Researcher: A binder for this site must cover exposed hydrophobic side chains while accommodating charges of both signs around them. The target is a Yersinia antirestriction protein of the ArdB family, and the starting design is a 71-residue minibinder.

Target: MTNLANNIQTASTVTAIKVPNYQRMDIFPLLFGARHIKGEALIYGHMRKFCTAYNGGHWVIFRLSNGGAYLRPDMETARMGVTSNYFDAEISGDAAGIIVTLYALNVLMWEASGNDNEVLLQRLTNNYDWLKDYASEHSERGFIYRAID

Starting design: MKNLFAYLISQSFRANFGKLKEDQLEIYIDLVEKYLAKINNEDDDEKAEEIFLEFLKESGELFKKFEKENQ

Modelled complex:
């Protein structure tokens, strides 16, 4: 019908930049607010829950051009299982990091809502939406969206 | 001065969280967050150091309690 440019391609340029280690103390509060220690623990906990091969290691932080952020484990691939969603697939470490960051944000969003903390809830919701926008153009978007369903 | 103490408190979390049971981890997270908030709201270097030393004392007592629970 229309011969216009694909809106997805023109609207979807969200880039990720690796955050140097000396800036990590700034990014966790930006991502999770005052609950950033819990948020960090939730990322690692979900990775351990979803990936039996995960045994710790260094995580790299990425900032998104739209304002978001996420953490990536130092793994080329991860076998990720999310039983509640009947998800089980071999995916990149990058996709795994996006998934567990979204899970951590979602858990904290429910917590903030239950505590009537509207400022924190708005911060978490913004970060959740920004990361989902990045994920929507990811080469593994189908896997990511099934895992977080 | 307080940036150093906040860094050390955060590193204590990263060094210890994987050794804790789920209920122990929740208690430890609350302790770490409490002291990070205290440090970040303190502008006096001597008072910030006192807060950091209190963190060391409370976390040490907490881990002794966790060790007894794990026996």
């Amino acid at each position: 019908m229309t011969n216009l440019a694909n809106n997805i391609q023109t609207a979807s340029t969200v880039t990720a930049i690796k955050v140097p280690n000396y800036q990590r103390m700034d990014i966790f509060p930006l991502l999770f607010g005052a609950r950033h220690i819990k948020g960090e623990a939730l990322i690692y906990g979900h990775m351990r829950k979803f990936c039996t091969a995960y045994n710790g290691g260094h995580w790299v932080i990425f900032r998104l051009s739209n304002g978001g952020a996420y953490l990536r484990p130092d793994m080329e691939t991860a076998r990720m299982g999310v039983t509640s969603n009947y998800f089980d697939a071999e995916i990149s470490g990058d996709a795994a990091g996006i998934i567990v960051t979204l899970y951590a944000l979602n858990v904290l969003m429910w917590e903030a809502s239950g505590n009537d903390n509207e400022v924190l809830l708005q911060r978490l919701t913004n970060n959740y939406d920004w990361l989902k926008d990045y994920a929507s153009e990811h080469s593994e978007r189908g896997f990511i969206y099934r895992a977080i369903d | 001065m307080k940036n150093l103490f906040a860094y050390l408190i955060s590193q204590s979390f990263r060094a210890n969280f994987g050794k804790l049971k789920e209920d122990q981890l929740e208690i430890y997270i609350d302790l770490v967050e409490k002291y990070l908030a205290k440090i970040n709201n303190e502008d006096d270097d001597e008072k910030a150091e006192e807060i950091f030393l209190e963190f060391l004392k409370e976390s040490g007592e907490l881990f002794k309690k966790f060790e007894k629970e794990n026996q």

Modeller: Every structure and binding effect here is computed, not measured. Each trial modifies the template, meaning the best design so far.

Researcher: Binder F17, in helix 1, rests against target Y44. Is binding preserved in the F17I variant?

Modeller: No, it's predicted to be reduced. I17 reaches target A41 as well as Y44, but a branched side chain probably fits the tyrosine less well than an aromatic ring does.

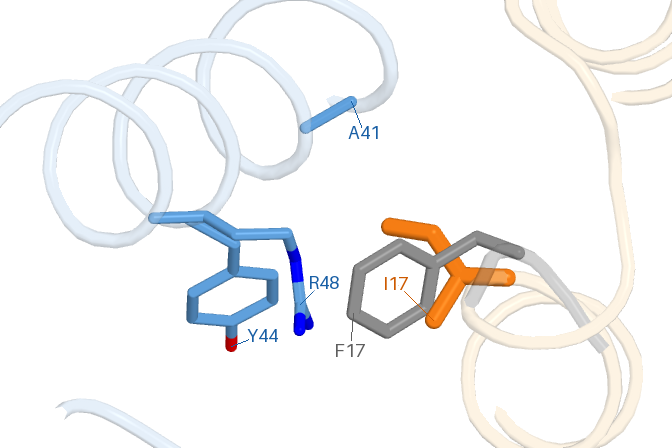
F17I with target A41, Y44 and R48, showing the old side chain in gray, the new in orange and target residues in blue. Only one of the repeated predictions is pictured each time, with dashes for its possible hydrogen bonds; the discussion ignores those that don't recur across predictions.

Researcher: Binder E33, in helix 2, lies against target R35 and I37, forms a salt bridge with R35 and hydrogen-bonds to the backbone of I37 and K38. Does E33A bind less or more avidly than the template?

Modeller: Far less avidly, by prediction, and no reliable pose emerges. The carboxylate probably caps free backbone NH groups at the start of a target helix, which alanine cannot do.

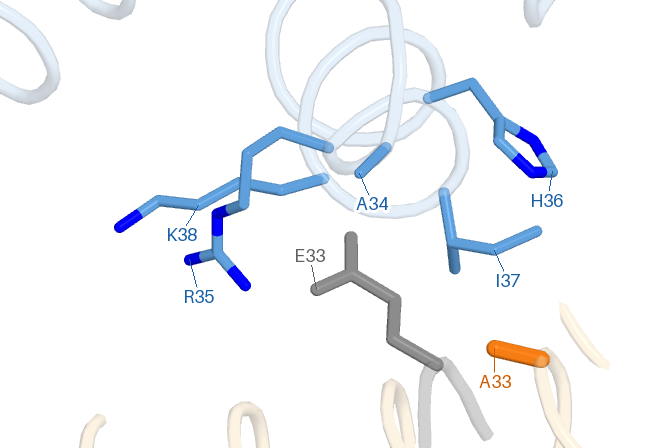
E33A with target R35, I37 and K38.

Researcher: Binder N3, in helix 1, has no lasting target contact. How would you describe the impact of N3R?

Modeller: Positive in the prediction, so it enters the template. R3 forms a salt bridge with target D26, the likely source of the gain. Binder Y7 also replaces S10 against target M25.

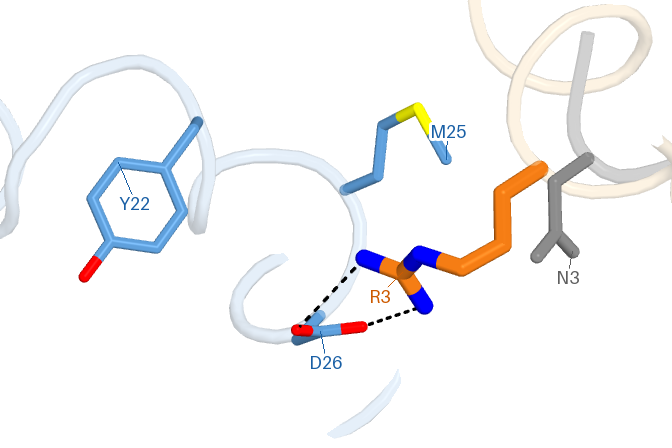
N3R with target Y22, M25 and D26.

Researcher: With R3 in place, binder E33 still holds target R35 and the nearby backbone. How's binding affected by E33A now?

Modeller: Very negatively, as modelled, again without a dependable pose. The added salt bridge apparently cannot compensate.

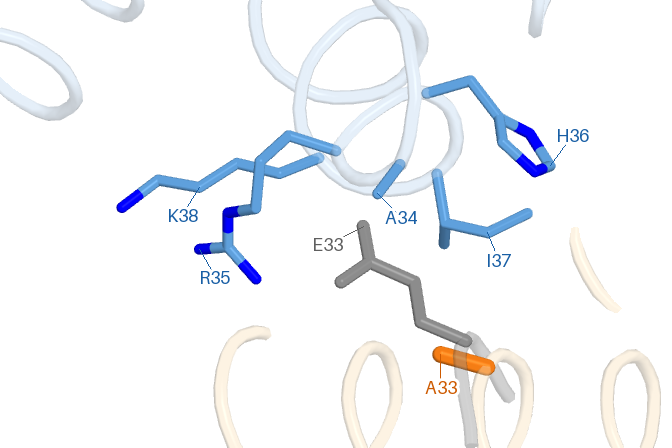
E33A with target residues A34 through K38.

Researcher: Binder F13, in helix 1, sits against target I37, E40 and A41. Judge F13W: does binding drop?

Modeller: Yes, predicted binding drops sharply. W13 keeps those partners and adds target Y44, but binder R3 loses its salt bridge and binder E26 approaches the like-charged target E111. The larger ring may push the binder out of position.

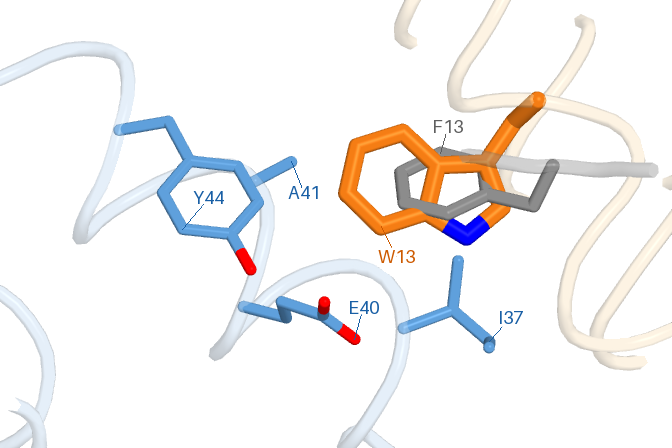
F13W with target I37, E40, A41 and Y44.

Researcher: In binder helix 2, E26 pairs with target K38, while I29 covers target I37 and K38. Is binding preserved with E26D/I29R?

Modeller: No, it's predicted to be greatly reduced, and the binder's placement is uncertain. Aspartate may fall short of K38, and arginine may repel it, but their effects can't be separated.

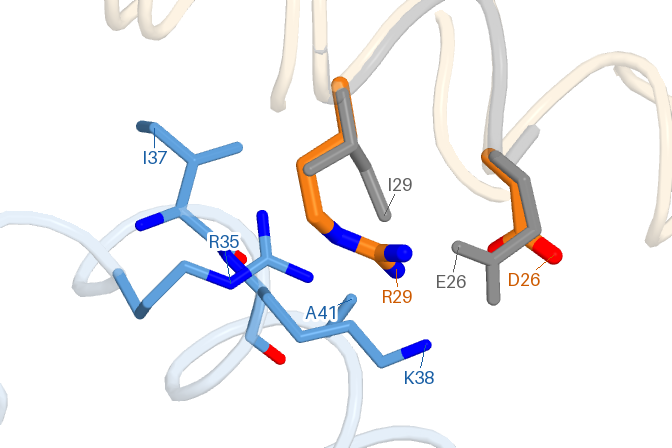
E26D/I29R laid onto the earlier design's pose, with target R35, I37, K38 and A41.

Researcher: Binder Q11, in helix 1, has no consistent target partner. Does Q11E bind less or more avidly?

Modeller: More avidly, by prediction, and it becomes the template. E11 forms a salt bridge with target R24, and binder R14 now rests against R24 too. The acid plausibly eases repulsion between those arginines.

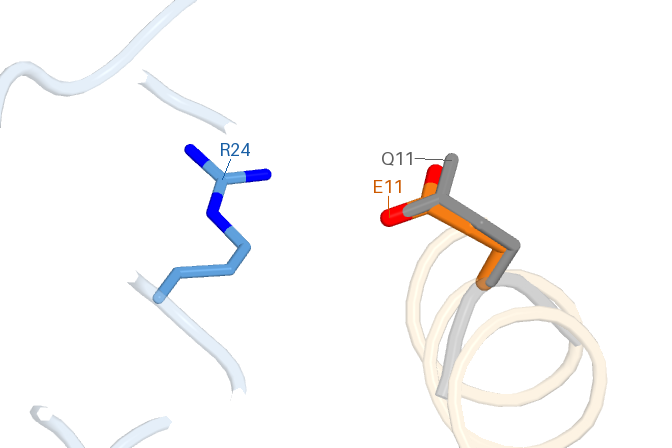
Q11E with target R24.

Researcher: Binder F17 touches target Y44, and L36, in binder helix 2, touches target I37. What is the impact of F17I/L36N?

Modeller: Strongly negative, as computed. I17 meets target A41 and Y44, and N36 hydrogen-bonds to target H36. Binder R14 shifts its packing from target E40 to Y44, binder I29 leaves I37, and binder D30 loses its salt bridge to target R35. F17I was unfavorable alone, and uncovering I37 probably adds to the cost.

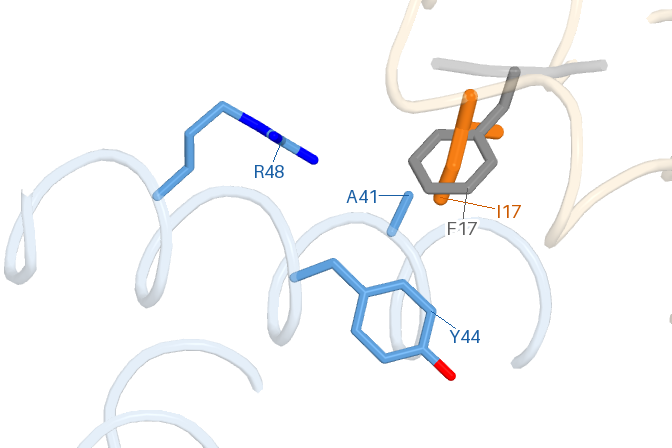
F17I with target A41, Y44 and R48.

Researcher: How's binding affected by L36E alone, replacing that same leucine on target I37?

Modeller: Very negatively, in the prediction. E36 hydrogen-bonds to target H36, while binder E33 loses its bond to the I37 backbone. A polar contact seems a poor exchange for hydrophobic cover here.

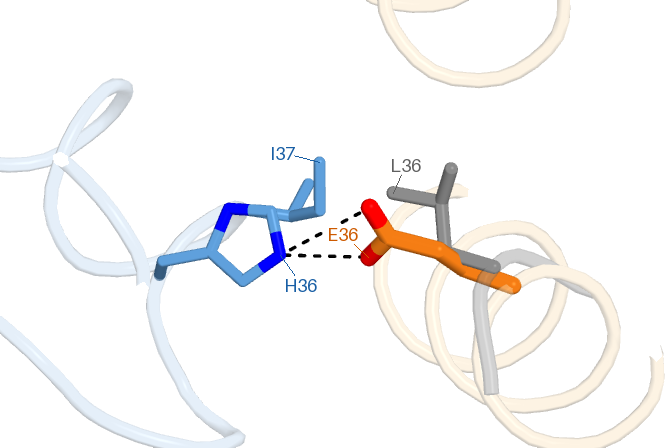
L36E with target H36 and I37.

Researcher: Binder A6, in helix 1, grazes target M25, and binder V32, in helix 2, contacts target I37. Does binding drop with A6L/V32I?

Modeller: No, it's predicted to hold about steady, so the template stays. L6 still only brushes M25, and I32 remains on I37. Binder R3 gains packing against M25, and F13 against target E40, but the extra bulk apparently adds little.

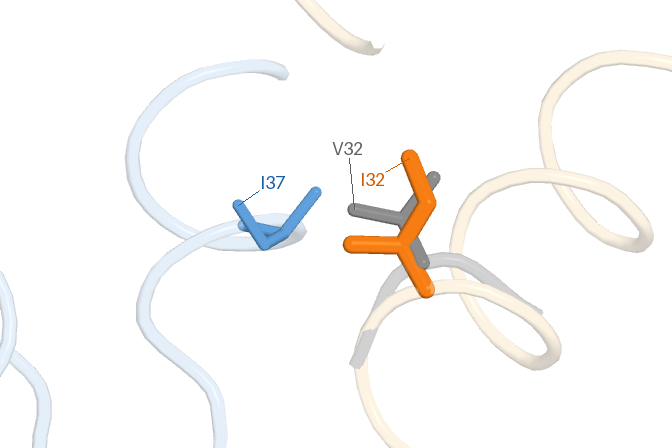
V32I with target I37.

Researcher: Binder A6 skims target M25, and binder F17 leans on target Y44. Is binding preserved with A6M/F17Y?

Modeller: Preserved and improved, by prediction, and both substitutions are kept. Binder M6 and L36 now pack against M25, while Y17 stays on Y44. Better burial of M25 may help, though neither substitution can be credited alone.

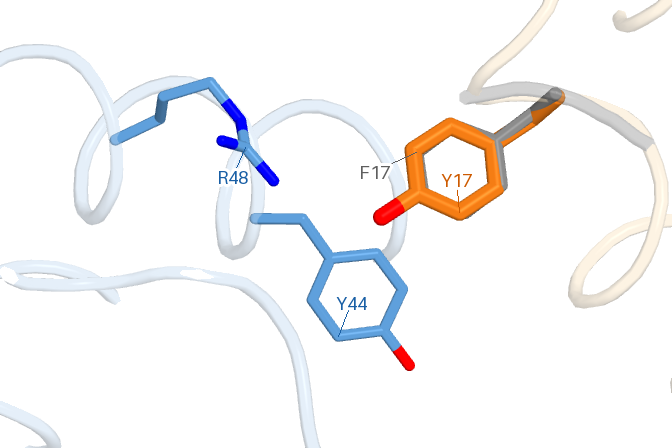
F17Y with target Y44 and R48.

Researcher: E33L puts a similarly sized hydrophobic residue in place of the binder glutamate holding target R35, I37 and K38. Does it bind less or more avidly?

Modeller: Far less avidly, as modelled, with no trustworthy pose. Bulk apparently cannot stand in for the carboxylate.

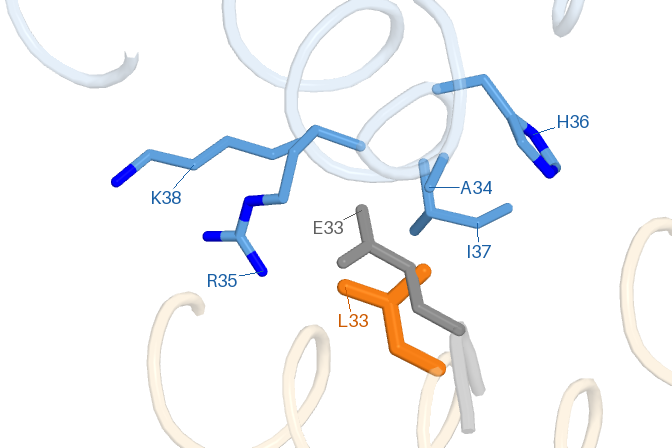
E33L with target R35, I37 and K38.

Researcher: Binder Y17 lies against target Y44. How would you describe the impact of Y17L?

Modeller: Negative, by prediction. L17 still touches Y44, but binder F13 loses target A41 and binder L36 loses target M25. Like F17I, this suggests that a ring here seats the binder better.

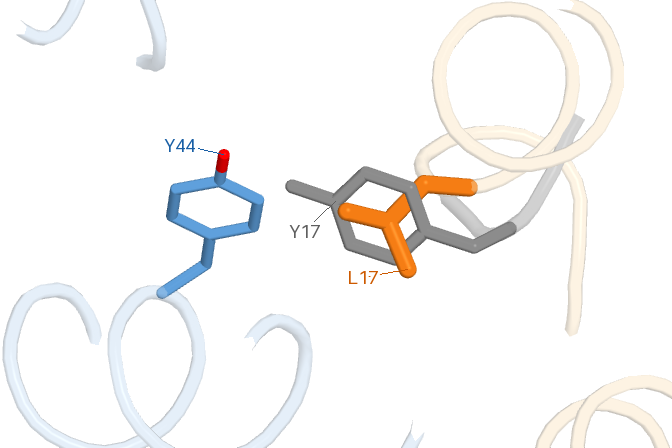
Y17L with target Y44.

Researcher: How's binding affected by E33R, reversing the binder charge that faces target R35 and the I37 and K38 backbone?

Modeller: Very negatively, as computed, and no convincing pose is found. Arginine cannot accept those backbone hydrogen bonds and probably repels R35.

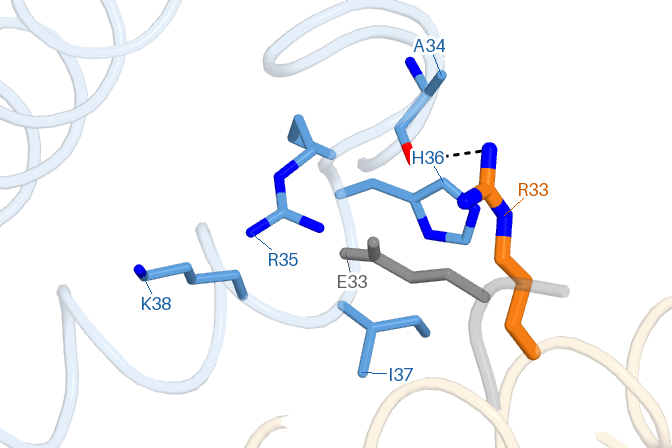
E33R with target R35, I37 and K38.

Researcher: Binder R14, in helix 1, touches target E40 and the like-charged R24, forms a salt bridge with E40 and hydrogen-bonds to target Y44. Judge R14Q: does binding drop?

Modeller: No, predicted binding climbs, making this the template. Q14 hydrogen-bonds to all three, although binder M6 loses its packing with target M25, and F13 with target A41. A neutral amide both donates and accepts hydrogen bonds, which likely suits a spot between opposite charges.

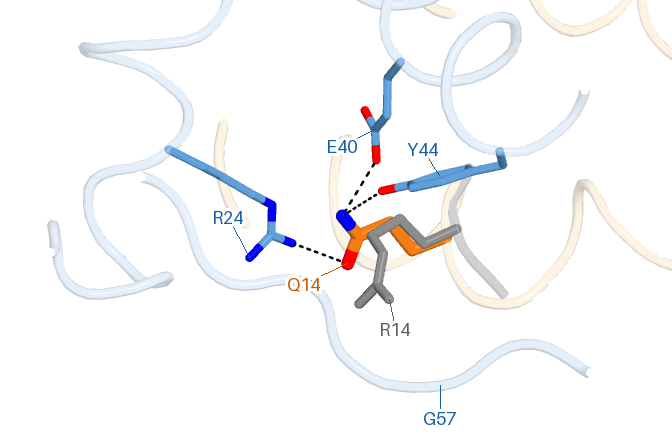
R14Q with target R24, E40, Y44 and G57.

Researcher: Binder Y17 contacts target Y44, and binder E33 engages target R35, I37 and K38. Is binding preserved with Y17W/E33V?

Modeller: No, it's predicted to be greatly reduced, without a reliable pose. Losing E33 is probably enough to explain that, so W17 can't be judged.

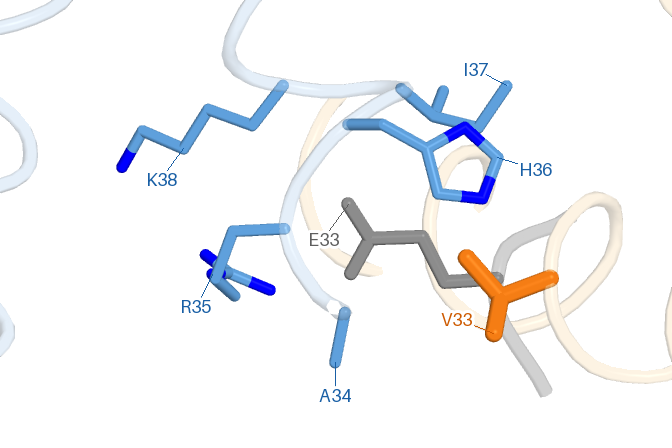
E33V with target R35, I37 and K38.

Researcher: Which design is best overall?

Modeller: The one carrying N3R/A6M/Q11E/R14Q/F17Y. It is predicted to bind far better than the start, with a confidently modelled interface.

Final design: MKRLFMYLISESFQANYGKLKEDQLEIYIDLVEKYLAKINNEDDDEKAEEIFLEFLKESGELFKKFEKENQ

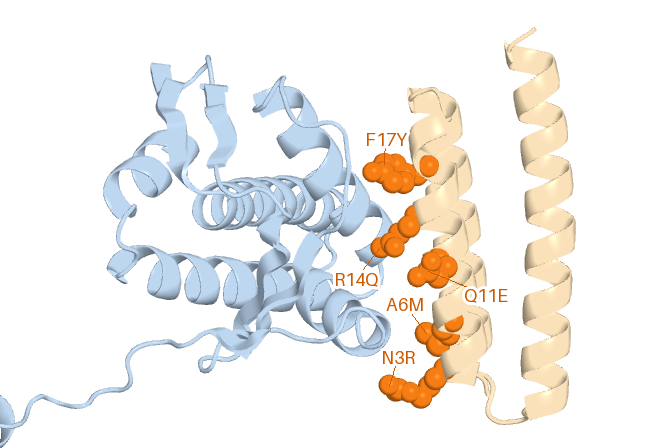
The whole final complex, with the target pale blue, the binder pale orange and side chains that differ from the start as orange spheres.

Researcher: What does this target want from a binder?

Modeller: The predictions favor glutamate at binder position 33, engaging target R35 and the backbone of I37 and K38. Around it, they favor hydrophobic cover of target I37 by binder F13, I29, V32 and L36, and phenylalanine or tyrosine at 17 against target Y44. M6 comes with Y17, but its own contribution is unresolved.

They also favor complementary charges, with binder R3 facing target D26 and binder E11 facing target R24, and neutral Q14 where target R24 and E40 meet. Binder E26 and D30 pair with target K38 and R35, though neither is tested alone.

They disfavor replacing binder E33, enlarging F13 to tryptophan, making position 17 aliphatic or position 36 polar, and combining E26D with I29R.